Side-chain replacements in a minibinder against a ribbon-helix-helix protein

The target is a ribbon-helix-helix domain-containing protein from Alphaproteobacteria: MCHVFSGIAVAEYESETRSVRLAGYSTSIRLETMYWRVLEDLAREQGMTLPRFLTVLYEEVLEIHGEARNFASLLRCACLRSAEMERAKSVPVRVAA

The starting design is an 85-residue minibinder: QSLAARFLSNPRNRRLIRRMVRRILARDPGILDRAQFDAAFDRLDAEDPAPVRGLSAETGMSIDEAREFLRRQVLRFYIIYAVLQ

In silico complex, binder last:
Amino acid sequence: MCHVFSGIAVAEYESETRSVRLAGYSTSIRLETMYWRVLEDLAREQGMTLPRFLTVLYEEVLEIHGEARNFASLLRCACLRSAEMERAKSVPVRVAA
Amino acid sequence: QSLAARFLSNPRNRRLIRRMVRRILARDPGILDRAQFDAAFDRLDAEDPAPVRGLSAETGMSIDEAREFLRRQVLRFYIIYAVLQ
Repeated sequence: MCHVFSGIAVAEYESETRSVRLAGYSTSIRLETMYWRVLEDLAREQGMTLPRFLTVLYEEVLEIHGEARNFASLLRCACLRSAEMERAKSVPVRVAA
Repeated sequence: QSLAARFLSNPRNRRLIRRMVRRILARDPGILDRAQFDAAFDRLDAEDPAPVRGLSAETGMSIDEAREFLRRQVLRFYIIYAVLQ
């Protein structure tokens, strides 16, 4: 039996909608609770509130693409990519000067 | 208000971060983990230390503190750009 599945509470993969002010408009974002936790951790690591962190990301998406369609999907992908970057925590390889 | 929030509120600083991210993506398009990212950032800083030096001078941080602060901001934006590629 896989402990990953036995450790996931139903509440963690249920969707939760939060309202966030983006570009002057109130925007509803629906994400699974597990993603909200990852985003909160990312914001905290960077010394920001979650709303501020989301605003920064949203503005970067607008800068890159000119629009922010499917922002919730982008946030999920960013959470996964961030986990990949952290999961490979090997001993840092640094070449001495 | 955190230092990161204040730093990123300035469009000039966001443009600097974007420039640094684009150079990492151009040189190392296949970065898969944090160690590879850190190596790419270290290479960029060694080739052009002006961003770290400028941040240190503007804020009073040590060079090491400024480097780690900038690394964190560049990583944050790198993740977004990599998703959008």

The site is mostly helical. The target presents nonpolar side chains, including M48, V56, L57, V61, I64, L74 and M85, among charged and polar ones such as Q46, R52, E60, H65, R81 and E86. Binder helix 5 supplies most of the packing, while helix 1 lies near target M48, helix 2 forms salt bridges with target E60 and E63, and helix 3 meets target M85 and E86. All structures and binding changes here are computed predictions, unconfirmed by measurement. Each variant is built on and compared with the best design so far, called the baseline.

The first variant replaces S with E at position 9, in binder helix 1, and predicted affinity is about the same. Serine only grazes target R52, as does glutamate. An opposite charge nearby does not guarantee a salt bridge, and serine stays.

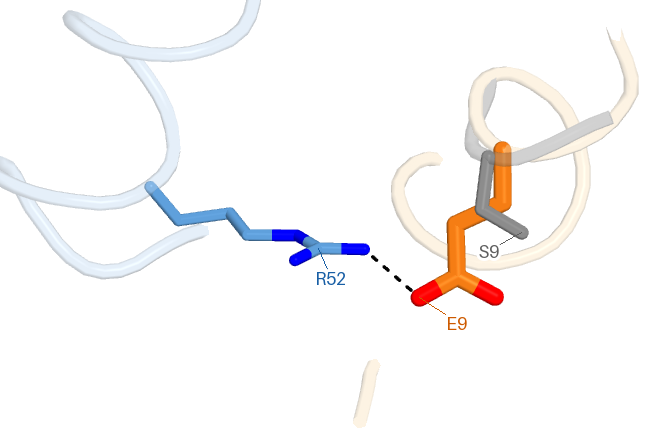
S to E at binder position 9 near target R52, with the old side chain gray, the new one orange and the target residue blue. The close-ups each come from a single predicted structure, whose polar contacts are dashed; the text follows the consensus of the predictions, so the two can differ.

Replacing L with K at position 8, also in helix 1, lowers predicted affinity. Leucine rests against target M48, whereas the lysine variant cannot be placed reliably on the target. A charged group is plausibly a poor substitute beside the nonpolar methionine, and leucine is retained.

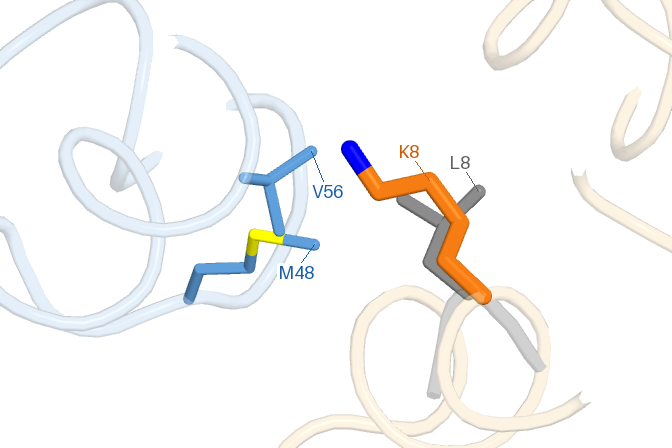
L to K at binder position 8, with the variant laid onto the earlier design's pose and target M48 and V56 drawn.

The variant with L to S at position 84, in helix 5, scores above the baseline. Leucine contacts target V61, I64, H65 and L74. Serine reaches only I64 and H65, but adds hydrogen bonding to H65 through both side chain and backbone. A small polar residue may suit the histidine's surroundings well enough to offset the lost packing. S84 enters the baseline.

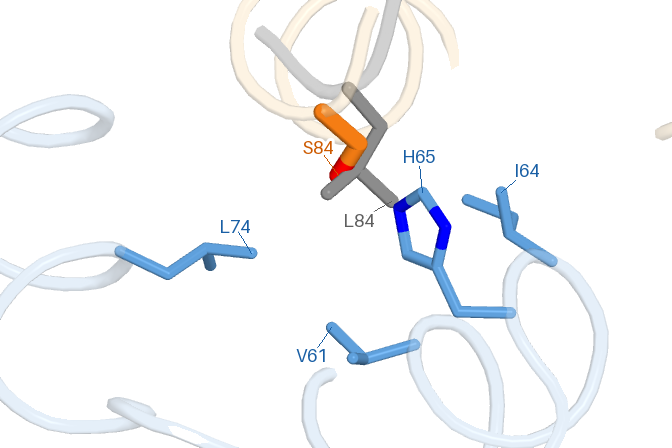
L to S at binder position 84, with target V61, I64, H65 and L74.

On the same helix, Y to V at position 81 is disfavored by the calculation. Tyrosine lies against target I64, and with valine no dependable binding arrangement emerges. Valine's shorter reach and lower helix propensity are both possible causes. The baseline keeps tyrosine.

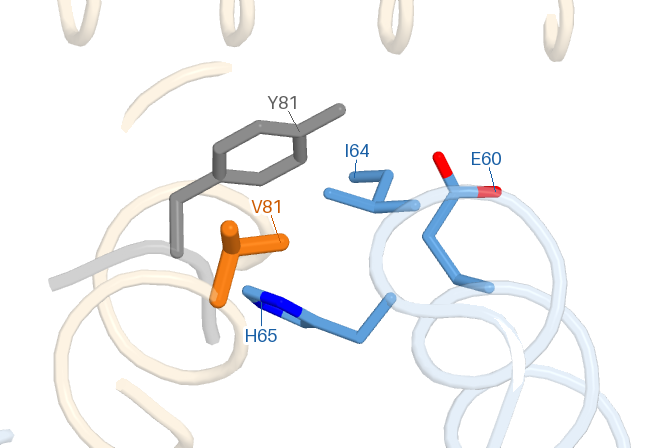
Y to V at binder position 81, with target E60, I64 and H65.

With A to S at position 5, in helix 1, predicted affinity is higher. In the current baseline, alanine sits against target R52, and serine turns this contact into a hydrogen bond. The likely advantage is a hydroxyl that gives the arginine a polar partner while adding little bulk. S5 is carried forward.

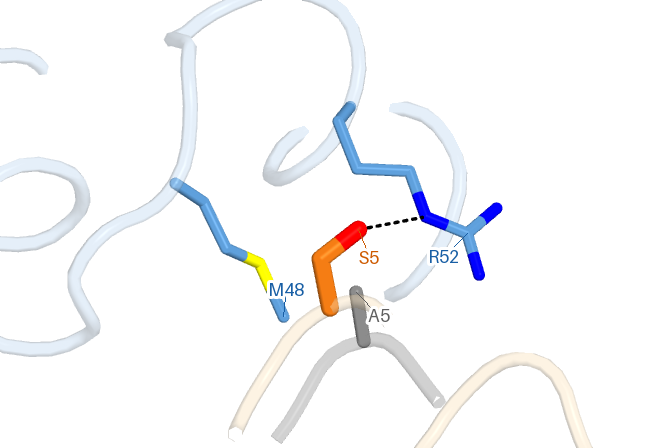
A to S at binder position 5, with target M48 and R52.

The replacement of R with I at position 34, in helix 3, underperforms in silico. Arginine makes a backbone hydrogen bond with target M85 and a salt bridge with target E86, although it lies near the positive charge of target K89. Isoleucine instead packs against M85 and K89, while binder L75 takes over from binder F37 in touching M85. The new packing apparently fails to repay the lost polar contacts, so arginine stays.

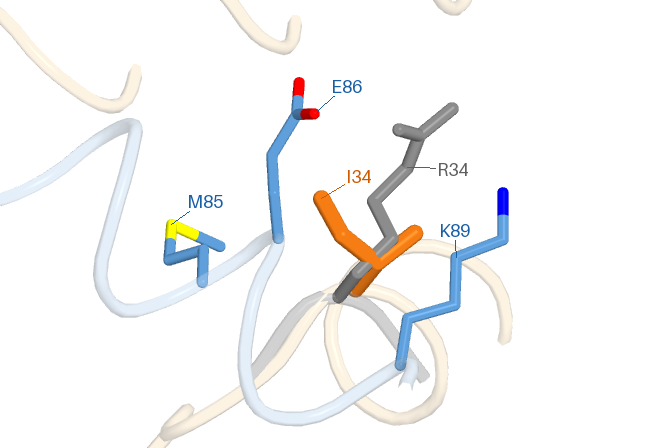
R to I at binder position 34, with target M85, E86 and K89.

A variant with I to L at position 31, in a binder loop, scores below the baseline. The isoleucine backbone hydrogen-bonds to target R81, which leucine hardly reaches. Elsewhere, binder A4, L75 and I80 gain packing, and binder F37 leaves target M85. Moving the side-chain branch may shift the loop enough to break the backbone bond. Isoleucine is kept.

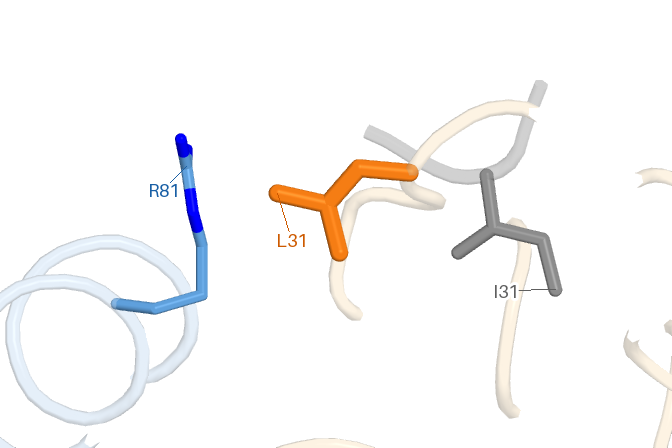
I to L at binder position 31, with the old binder laid onto the new pose and target R81 drawn.

Changing S to Y at position 84 makes predicted affinity much lower. Tyrosine preserves contact with target I64 and H65 and adds L74, but the backbone hydrogen bond to H65 disappears, as does packing between binder S2 and target G47. The large ring may disturb how the end of helix 5 is seated, despite touching more of the target. Serine remains.

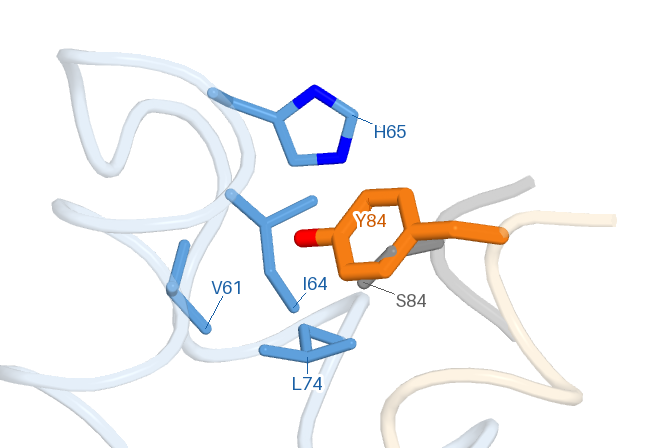
S to Y at binder position 84, with target V61, I64, H65 and L74.

The variant carrying L to Y at position 75, in helix 5, outperforms the baseline in silico by a wide margin. Leucine only brushes target M85 and E86, whereas tyrosine packs against M85 and hydrogen-bonds to E86. A ring tipped with a hydroxyl seems well matched to a methionine beside a carboxylate.

The surrounding interface also adjusts. Binder I31 gains contact with target M85, and binder R76 and Y78 form hydrogen bonds to target Q46 and R81, respectively, while binder S2, F37 and I79 lose some packing. Y75 joins the baseline.

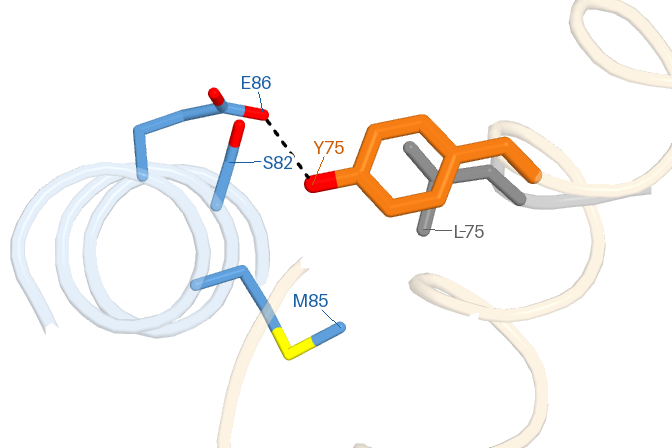
L to Y at binder position 75, with target S82, M85 and E86.

At the same site, Y to Q at position 75 is strongly disfavored by the calculation. Glutamine still touches target M85 but makes no hydrogen bond to E86. Binder I31 and Y78 also lose their hydrogen bonds to target R81, although binder S2 and I79 gain packing. Polarity alone appears insufficient without the reach and rigidity of tyrosine, which is retained.

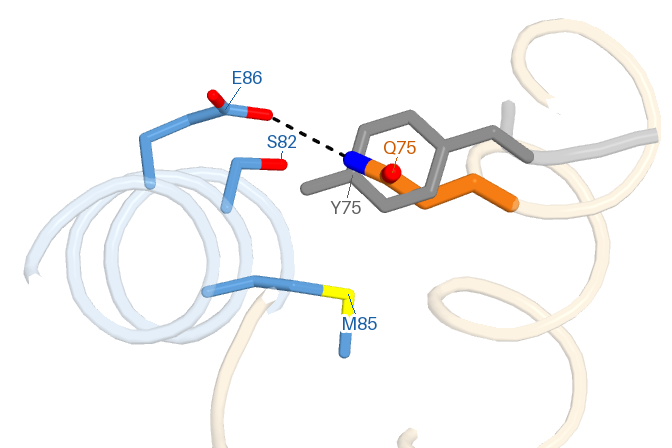
Y to Q at binder position 75, with target S82, M85 and E86.

Predicted affinity is lower with S to R at position 9. In this baseline, serine hydrogen-bonds to target R52, and arginine brings a like charge close to it instead. Hydrogen bonds from binder S2, the S5 backbone and R76 are lost as well. Charge repulsion probably unsettles helix 1, and the baseline is unchanged.

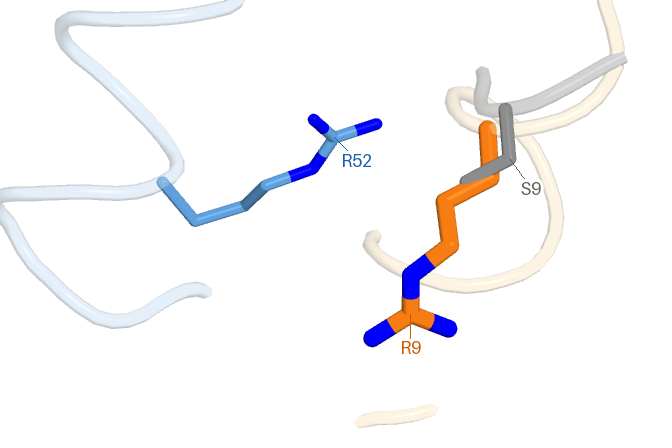
S to R at binder position 9, with target R52.

The next variant combines R to K at position 72 with I to L at position 80, both in helix 5, and is favored by the calculation. Arginine makes only glancing contact with target E45 and Q46, while the lysine residue hydrogen-bonds to Q46 through its backbone. Leucine keeps isoleucine's contacts with target L57 and L74 and extends to E60 and V61, suggesting a fuller fit.

Binder R76 also gains a hydrogen bond to target S82 and binder I79 meets target M85, while binder Y81 loses packing against target E60. Neither replacement is tested alone, so the credit belongs to the pair, and both are carried forward.

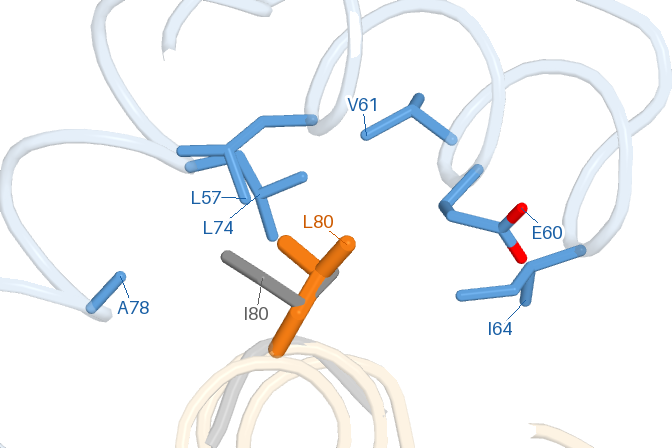
I to L at binder position 80, with target L57, E60, V61, I64, L74 and A78.

With S to A at position 9, the design scores about level with the baseline. Alanine gives up serine's hydrogen bond to target R52 and scarcely contacts it. That bond therefore seems to contribute little, and serine stays by default.

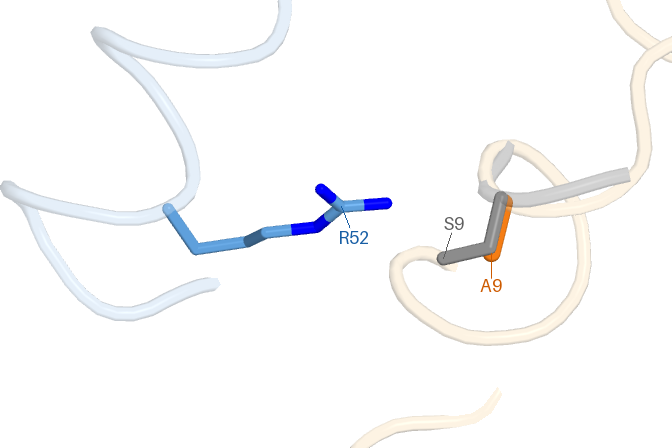
S to A at binder position 9, with target R52.

Combining Q to L at position 73 with S to L at position 84 gives much lower predicted affinity. In the baseline, these helix 5 residues hydrogen-bond to target Q46 and touch target I64, respectively. The variant has no reliable modelled placement, so its contacts cannot explain the loss or divide it between the replacements. Neither is kept.

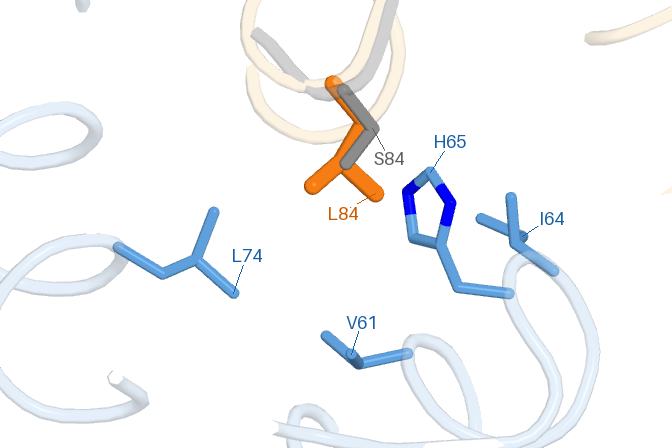
S to L at binder position 84, with target V61, I64, H65 and L74.

Made again on the present baseline, R to I at position 34 leaves predicted affinity essentially unchanged. The salt bridge to target E86 is lost and packing against target K89 appears, but this time the backbone hydrogen bond with target M85 survives. That bond, or the contact binder Y75 now makes with E86, may account for the milder result. Arginine remains.

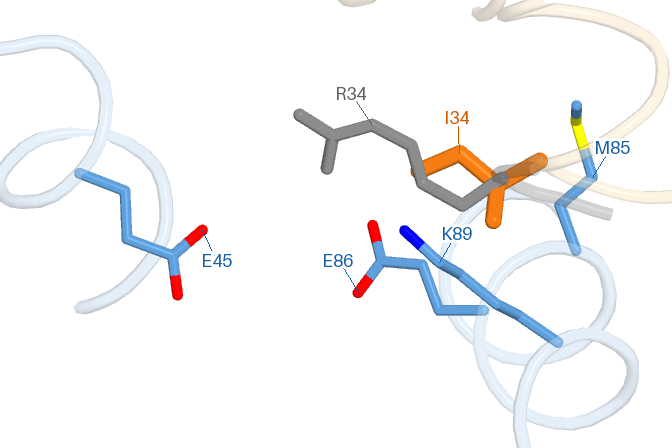
R to I at binder position 34, with target E45, M85, E86 and K89.

A variant pairing P to R at position 11, in helix 2, with S to L at position 84 underperforms in silico. Proline has no consistent target contact, and arginine only skims target E63. Leucine adds target H65 and L74 to serine's contact with I64, and binder Y78 gains packing against target M85. However, binder R76, L80 and V83 lose contacts with target S82, V61 and A78, respectively. Bulk at position 84 may shift helix 5, though this variant does not isolate that effect. Both replacements are dropped.

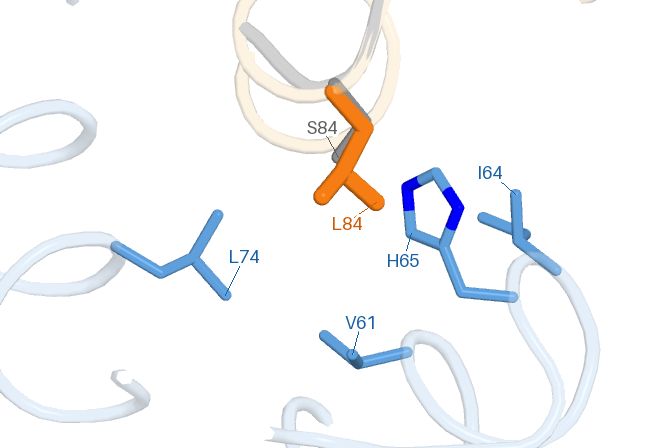
S to L at binder position 84, shown beside target V61, I64, H65 and L74.

The best design overall carries S5, K72, Y75, L80 and S84, and its predicted affinity is much higher than that of the starting design. Its interface is modelled with confidence, and its sequence is: QSLASRFLSNPRNRRLIRRMVRRILARDPGILDRAQFDAAFDRLDAEDPAPVRGLSAETGMSIDEAREFLRKQVYRFYILYAVSQ

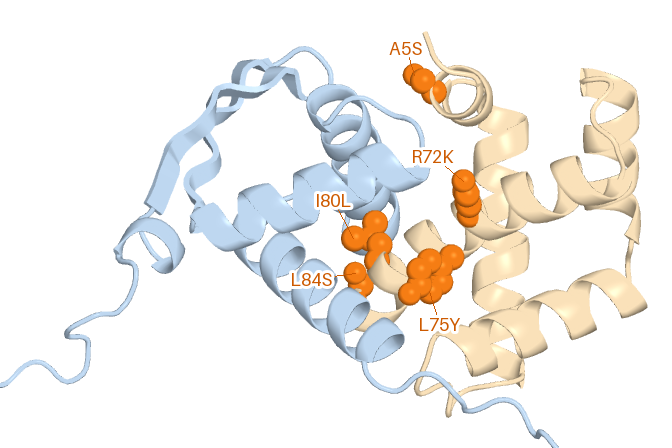
The whole final complex, with the target pale blue, the binder pale orange and side chains that differ from the start as orange spheres.

Against this target, the predictions favor a binder whose helix 5 lays nonpolar F77, I79, L80 and V83 across the target's helices, with Y81 beside target I64. Position 75 does best with tyrosine, which can both cover target M85 and bond to E86. Position 84 favors a small polar serine, even though its hydrogen bonding to target H65 does not persist in the final model. K72 and L80 are supported as a pair. Beyond helix 5, the calculation prefers serine at position 5 beside target R52, leucine at position 8 against target M48, and isoleucine at position 31 near target R81. Binder R14 and R18 supply salt bridges around target E60, although neither is varied.

The predictions argue against a positive charge at binder position 8 or 9, leucine at 31, leucine or glutamine at 75, valine at 81, and a bulky side chain at 84. Position 9 tolerates alanine or glutamate, while the cost of isoleucine at position 34 depends on the rest of the design.